The target, a predicted amidohydrolase from Gammaproteobacteria (possibly one domain of it): MTDRRVQFIKEFMMQGDFKIAAAQFGPVRGDVEENTRRHLQLIAAAVAEGANVVIFPELSLTGYEPDLARELAFTDADSRWAPFQAVAREQGVTLMVGAPVRMEEGEPQVGLFVISPETPVFHYSKMHLHPGEDQHFAPGAGEKVFELQGVALGLAICADTGVATHARNTAAAGAAAYLSSVLITAGGYDEDTAKLQDYAQTHGMCVIMANFSGPSGGWEPIGKSAVWSPGGDLLAQGPQTGDALVIGVKTEAGWSGLVKSI

The starting design, an 80-residue minibinder: MTEKELKERLKFIDQFEKDFEKFLKQFEKDAEHVPDLDYFKGIDDMDEMIELFFQMRLNKFLRKARADFRKLWAKLEAER

Backbone model:
Amino acid sequence: MTDRRVQFIKEFMMQGDFKIAAAQFGPVRGDVEENTRRHLQLIAAAVAEGANVVIFPELSLTGYEPDLARELAFTDADSRWAPFQAVAREQGVTLMVGAPVRMEEGEPQVGLFVISPETPVFHYSKMHLHPGEDQHFAPGAGEKVFELQGVALGLAICADTGVATHARNTAAAGAAAYLSSVLITAGGYDEDTAKLQDYAQTHGMCVIMANFSGPSGGWEPIGKSAVWSPGGDLLAQGPQTGDALVIGVKTEAGWSGLVKSI
Amino acid sequence: MTEKELKERLKFIDQFEKDFEKFLKQFEKDAEHVPDLDYFKGIDDMDEMIELFFQMRLNKFLRKARADFRKLWAKLEAER
């Protein structure tokens, strides 16, 4: 005997979507304080859209500024994470923020810091440096996959996605979604996104790319942050310019996408 | 479904309805003095700010309620 109230509430309560938002914007060169404020605004918008995860572009907190990386680098325990930890805790959202990683010795690494509601801050470091980056950065040691709400998330930073073994190893480690934090220009866009689409199809992963939408480090990024289904279908693509959220949505039916211009 | 299972499911639903009413009343109080949070700075439209604040709070409330619901549902299914 099924009460109509029980059936209706079951259907409503079992609608738990899992949403990953790629936050697209243009950081201010070296201005960590202003960039933090800009991140918090995009995080609030993402949380209002129901995002469980928000991923920002490569080095989003400092801009793509290799010459400033050593000076501006973060540790996991850096006090400047406090405003991110506060919103993560308050809203139950996991944040993936780009910043250089301070190393005890040698050059900083290109980091994607993970700020979660209930666990200490940790980071993934870019394994595969773009030519010339080795003058300012050291490579990271290995792929990162972790589970959030039953979804395994694999992390990548820009040139990592150009190395097929990075995506393959991340998928072999169980990733259901491959989240890339990038700076991609018009000249590289078609080739780089063709690789991301291929990884989605070949490895059966949802693939998400968060790109800059404003100039940084002498580069002219093209925006157009994107989400691909595990079958390789483009589910959502952001604008070429301006702030936006490009969101992958996982349900029982699979993955879908949406775009929210800011 | 047993009578015990039905009773437990209805008890959760009744509590959720009470919790939602409490959420709405608490939000009304909190919205009178929207906190000076960094992510509200730069928003000039009060209606836009309140709407954003409501959506953020509602999503947090529903995540918890849905998590609790799934735990109860899984427990009752395992006891069959």
């Amino acid at each position: 005997m099924t009460d109509r109230r029980v059936q209706f509430i079951k259907e409503f309560m079992m609608q738990g979507d899992f949403k990953i938002a790629a936050a697209q914007f243009g950081p201010v060169r070296g201005d960590v304080e202003e960039n933090t404020r800009r991140h918090l605004q995009l995080i609030a918008a993402a949380v209002a859209e129901g995002a469980n995860v928000v991923i920002f572009p490569e080095l989003s907190l400092t801009g793509y500024e290799p010459d400033l990386a050593r000076e501006l680098a973060f540790t996991d325990a850096d006090s400047r994470w406090a405003p991110f930890q506060a919103v993560a805790r308050e809203q139950g959202v996991t944040l993936m923020v780009g910043a250089p990683v301070r190393m005890e010795e040698g050059e900083p690494q290109v980091g994607l810091f993970v700020i979660s509601p209930e666990t200490p801050v940790f980071h993934y470091s870019k394994m595969h440096l773009h030519p010339g980056e080795d003058q300012h950065f050291a490579p990271g040691a290995g792929e990162k996959v972790f589970e959030l709400q039953g979804v395994a998330l694999g992390l990548a930073i820009c040139a990592d996605t150009g190395v097929a073994t990075h995506a393959r190893n991340t998928a072999a480690a169980g990733a259901a979604a491959y989240l890339s934090s990038v700076l991609i220009t018009a000249g590289g866009y078609d080739e780089d996104t063709a690789k991301l689409q291929d990884y989605a199809q070949t490895h059966g992963m949802c693939v998400i790319m968060a790109n800059f939408s404003g100039p940084s480090g002498g580069w002219e990024p093209i925006g157009k942050s994107a989400v691909w289904s595990p079958g390789g279908d483009l589910l959502a693509q952001g604008p070429q310019t301006g702030d936006a959220l490009v969101i992958g949505v996982k349900t029982e039916a699979g993955w879908s996408g949406l775009v929210k211009s800011i | 479904m047993t009578e015990k299972e039905l009773k437990e499911r209805l008890k959760f639903i009744d509590q959720f309805e009470k919790d939602f009413e409490k959420f709405l009343k608490q939000f009304e109080k909190d919205a009178e003095h929207v906190p000076d949070l960094d992510y509200f700075k730069g928003i000039d439209d009060m209606d836009e700010m309140i709407e954003l604040f409501f959506q953020m709070r509602l999503n947090k409330f529903l995540r918890k309620a849905r998590a609790d619901f799934r735990k109860l549902w899984a427990k009752l299914e395992a006891e069959r």

The site was mostly helical. The binder's first helix and the end of its second covered target Val6, Ile9, Phe12 and Met13, with target Arg5 alongside. The binder's connecting loop and the earlier part of its second helix lay against target Leu40, Ala44, Val47, Ala48 and Val87. All structures and binding outcomes here were computed, and none is an experimental measurement. Each variant was built on the best design up to that point, which I call the template.

The first edit was Ile43Met, in the binder's loop, where isoleucine had no consistent contact with the target. Relative to the template, it was predicted to be highly beneficial for binding, and it was kept. Met43 only grazed target Gln41, but nearby binder Lys41 gained packing and a backbone hydrogen bond with target Arg37, while binder Ile13 lost touch with target Arg5. Removing a beta-branched side chain may have let the loop settle better against the target.

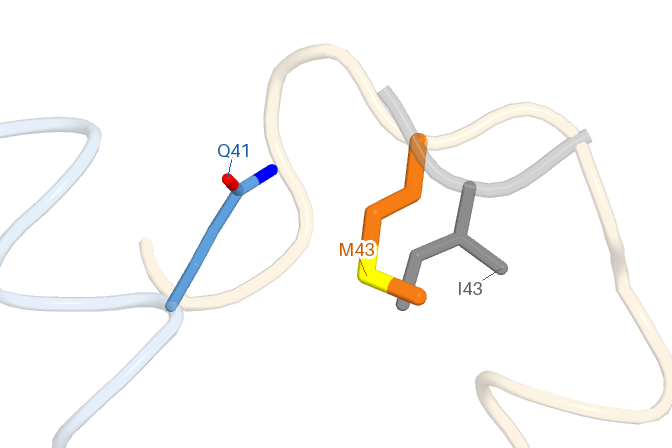
Ile43Met beside target Gln41, with the old side chain in gray, the new one in orange and the target in blue. The close-ups each come from a single predicted structure, whose polar contacts are dashed; some don't hold up in repeat predictions, and the text doesn't count them.

Gln55Lys changed a second-helix residue that rested against target Ala48. The predicted verdict was neutral, so the template stayed. Lysine kept that contact, and its closeness to the like charge of target Lys260 carried no evident net cost. The contact probably depended on the aliphatic stem that both side chains share.

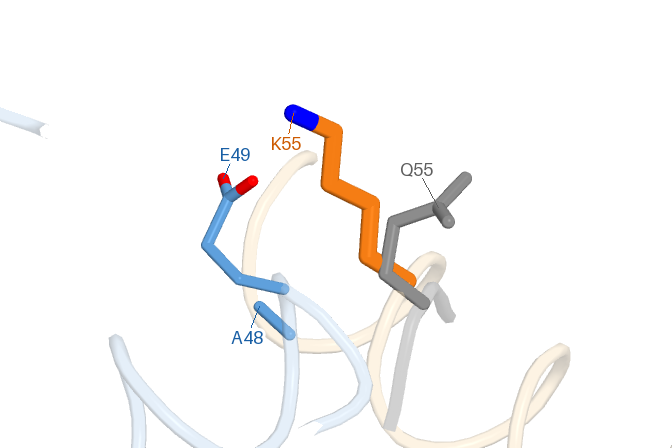
Gln55Lys with target Ala48 and Glu49.

The next variant combined Tyr39Gln and Ala65Leu. In the loop, Tyr39 lay against target Ala44 and Val87 and hydrogen-bonded to Glu90, while Ala65, in the second helix, just brushed target Met13. The computed outcome was a large loss of binding, and both edits were dropped. The binder could not be placed reliably, leaving no new contacts to read. Losing the aromatic ring was a plausible cause, but so was crowding by the leucine, and neither edit was tested alone.

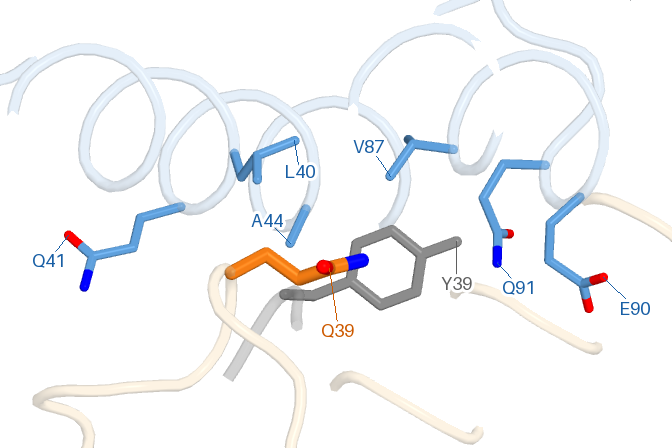
Tyr39Gln among target Leu40, Gln41, Ala44, Val87, Glu90 and Gln91.

Gly42Phe and Met43Val came together in the loop, where Gly42 lightly touched target Arg37 and Gln41, and Met43 grazed the same glutamine. This variant was modelled as a much weaker binder than the template and was set aside. No dependable binding geometry emerged. Phenylalanine may have disrupted a backbone shape that needed glycine, and valine brought beta-branching back to position 43, but their effects could not be separated.

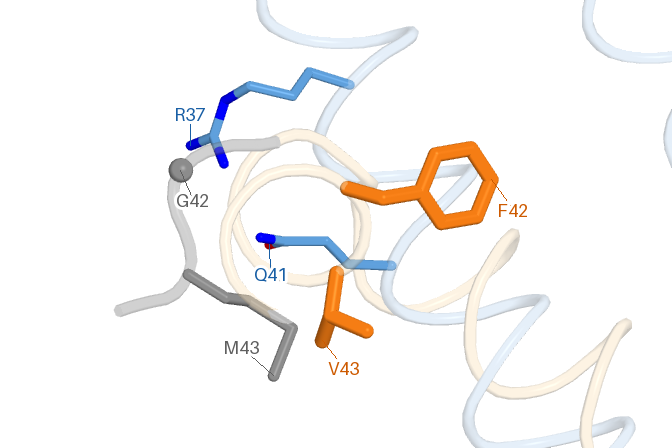
Gly42Phe and Met43Val laid onto the earlier design's pose, with target Arg37 and Gln41.

Arg66Trp replaced a second-helix arginine that hydrogen-bonded to the backbone of target Phe12 and leaned on Met13. With this edit, the complex was expected to form far less readily, so arginine stayed. The variant's position on the target was uncertain. A rigid, bulky indole probably could not reproduce arginine's combination of a slender stem for packing and a distant tip for hydrogen bonding.

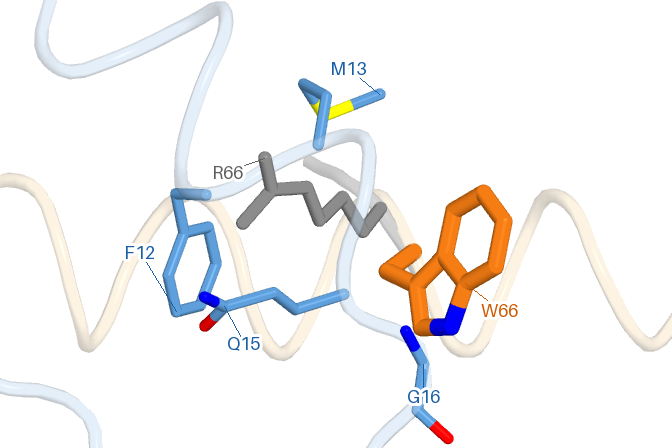
Arg66Trp with target Phe12, Met13, Gln15 and Gly16.

One helical turn earlier, Arg63Gly changed a residue that hydrogen-bonded to the backbone of target Gly50. The modelled complex was looser than the template's, and the edit was dropped. Glycine made no lasting contact, although binder Ile13 regained its packing against target Arg5. The likely costs were the missing hydrogen bond and glycine's tendency to destabilize a helix.

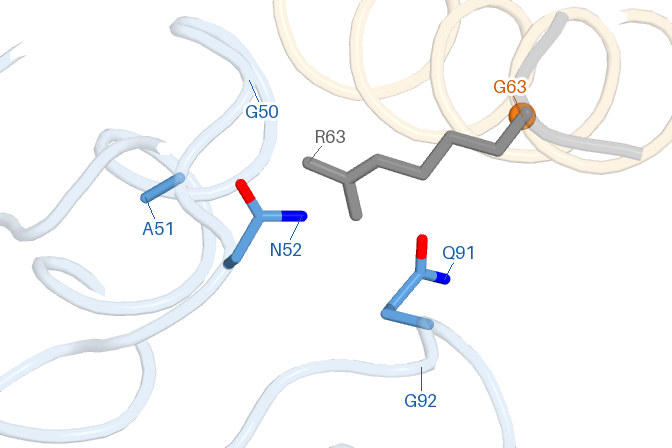
Arg63Gly with target Gly50, Ala51, Asn52, Gln91 and Gly92.

Arg57Glu reversed the charge of a second-helix residue that had no stable contact with the target. Compared with the template, it was predicted to benefit binding, and it was carried forward alongside Met43. Glu57 formed a hydrogen bond with target Gln91, and binder Ile13 again met target Arg5. A carboxylate is a good acceptor for a glutamine amide, so the gain plausibly came from giving an idle position a partner.

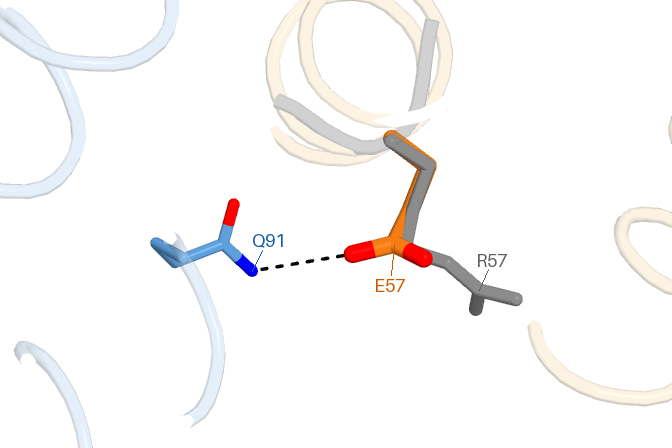
Arg57Glu with target Gln91.

Next door, Met56Arg altered a side chain nestled among target Ala44, Val47, Ala48 and Gln91. The computed verdict on binding was strongly unfavorable, and methionine was retained. No trustworthy arrangement of the complex was found. This largely nonpolar patch probably offered too little to compensate for stripping water from a charged guanidinium group.

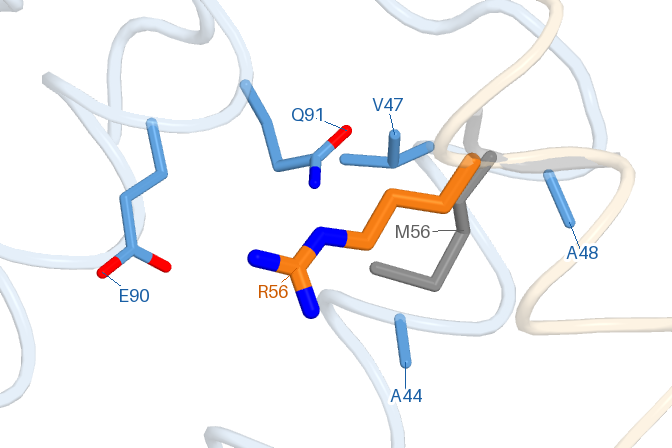
Met56Arg laid onto the earlier design's pose, with target Ala44, Val47, Ala48, Glu90 and Gln91.

Another variant paired Lys41Glu with Arg66Trp. Loop residue Lys41 lay along target Arg37 and used its backbone to hydrogen-bond to Arg37 and Gln41, while binder Arg66 still engaged target Phe12 and Met13. The predicted outcome was a large loss of binding, and neither edit was kept. The complex was too uncertain to assign contacts. Arg66Trp had been very damaging alone and could account for the result, so the effect of Lys41Glu remained unknown.

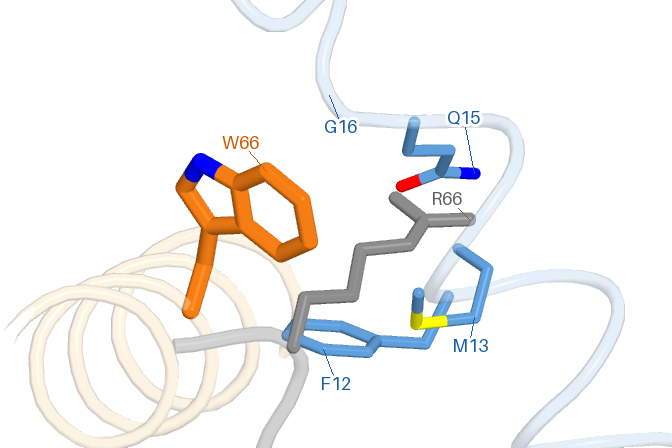
Arg66Trp in the paired variant, with target Phe12, Met13, Gln15 and Gly16.

In the first helix, Asp14Gln replaced an aspartate that formed a salt bridge with target Arg5. This variant was about the same as the template in predicted binding and was not adopted. Gln14 found no regular partner, and binder Ile13 lost its contact with target Arg5. The salt bridge may have been worth little, as ion pairs exposed to water often are, or binder Glu17 may have been a sufficient partner for that arginine.

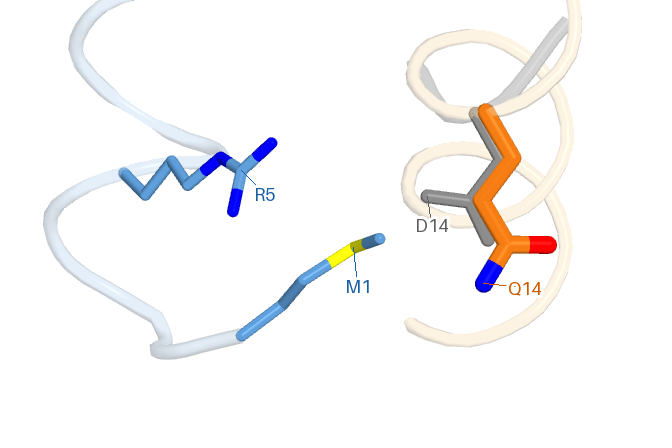
Asp14Gln with target Met1 and Arg5.

Asp38Leu changed a loop residue that only skimmed target Leu40. With leucine there, the complex was expected to form about as readily as before, so the template was unchanged. Leu38 made glancing contact with target Leu40 and Pro83, probably burying too little surface for its hydrophobicity to matter.

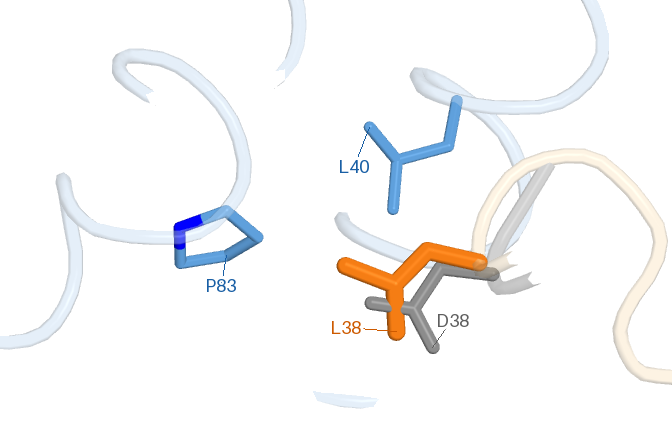
Asp38Leu with target Leu40 and Pro83.

Asp38Pro was then combined with Leu52Ile. Asp38 skimmed target Leu40, and Leu52, in the second helix, made only light contact with target Ala45 and Ala48. The modelled complex was tighter than the template's, and both edits were carried forward. Pro38 still only brushed target Leu40, whereas Ile52 sat against target Ala44. Isoleucine may have fitted this alanine-rich surface better, and proline may have stiffened the loop, but neither could be credited alone.

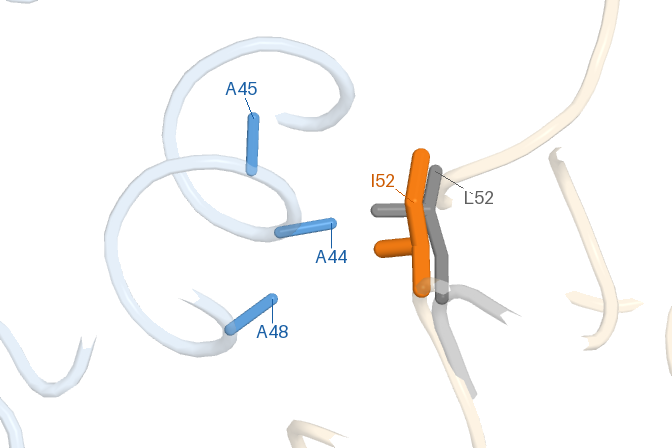
Leu52Ile with target Ala44, Ala45 and Ala48.

Met43Gln returned to the loop position where methionine grazed target Gln41. Relative to the template, it was predicted to be neutral for binding, and methionine stayed. Gln43 made fuller contact with that target residue, to no apparent advantage. This suggested that a flexible side chain without beta-branching mattered more here than hydrophobicity.

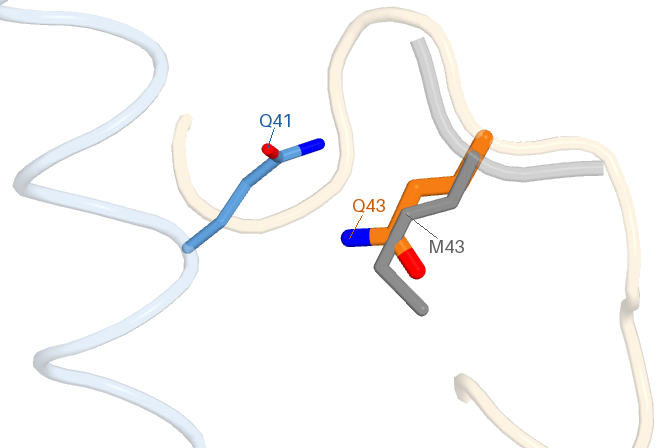
Met43Gln with target Gln41.

Glu17Asp shortened the other first-helix residue that formed a salt bridge with target Arg5. The computed verdict was neutral, and the template stood. Asp17 had no persistent target contact, presumably for lack of reach, and binder Phe69 lost its contact with target Ile9. Binder Asp14 was still available to the arginine, so either acid may have been enough, though no variant changed both.

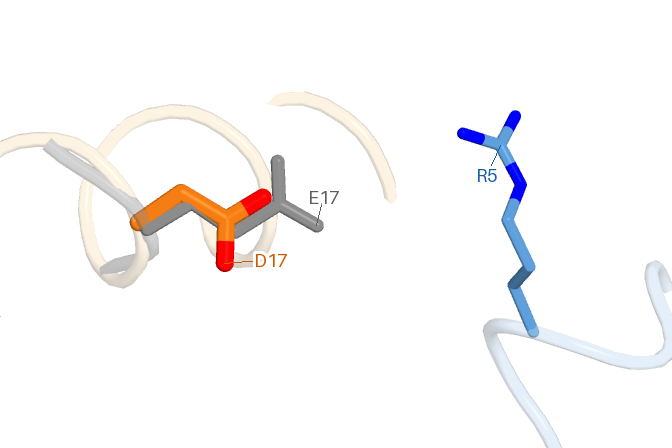
Glu17Asp with target Arg5.

The best design overall carried Asp38Pro, Ile43Met, Leu52Ile and Arg57Glu. It was predicted to bind far better than the start, and its interface was modelled with confidence.

Its sequence: MTEKELKERLKFIDQFEKDFEKFLKQFEKDAEHVPDLPYFKGMDDMDEMIEIFFQMELNKFLRKARADFRKLWAKLEAER

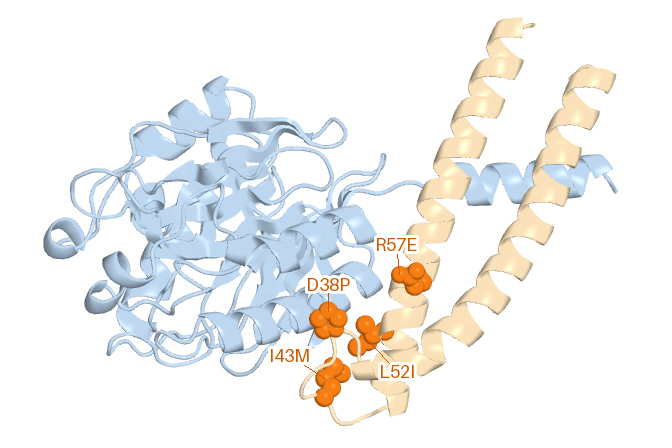
The whole final complex, with the target in pale blue, the binder in pale orange and the side chains that differ from the start as orange spheres.

The predictions favored a binder that covered target Ala44, Val47 and Ala48 with nonpolar side chains, most clearly Met56, and reached the target's backbone with long hydrogen-bond donors, Arg63 and Arg66. They also favored an acceptor at binder position 57 for target Gln91, and a flexible methionine or glutamine at position 43. Support for the binder's aromatic Tyr39, small Gly42 and Ala65, and Pro38 with Ile52 came only from paired edits, so it was less specific.

Binder positions 14, 17 and 55 each tolerated the substitution tried, with no predicted gain. The edits to avoid, according to the predictions, were arginine in the nonpolar patch at position 56, glycine at 63 and tryptophan at 66, along with the pairs Tyr39Gln with Ala65Leu and Gly42Phe with Met43Val.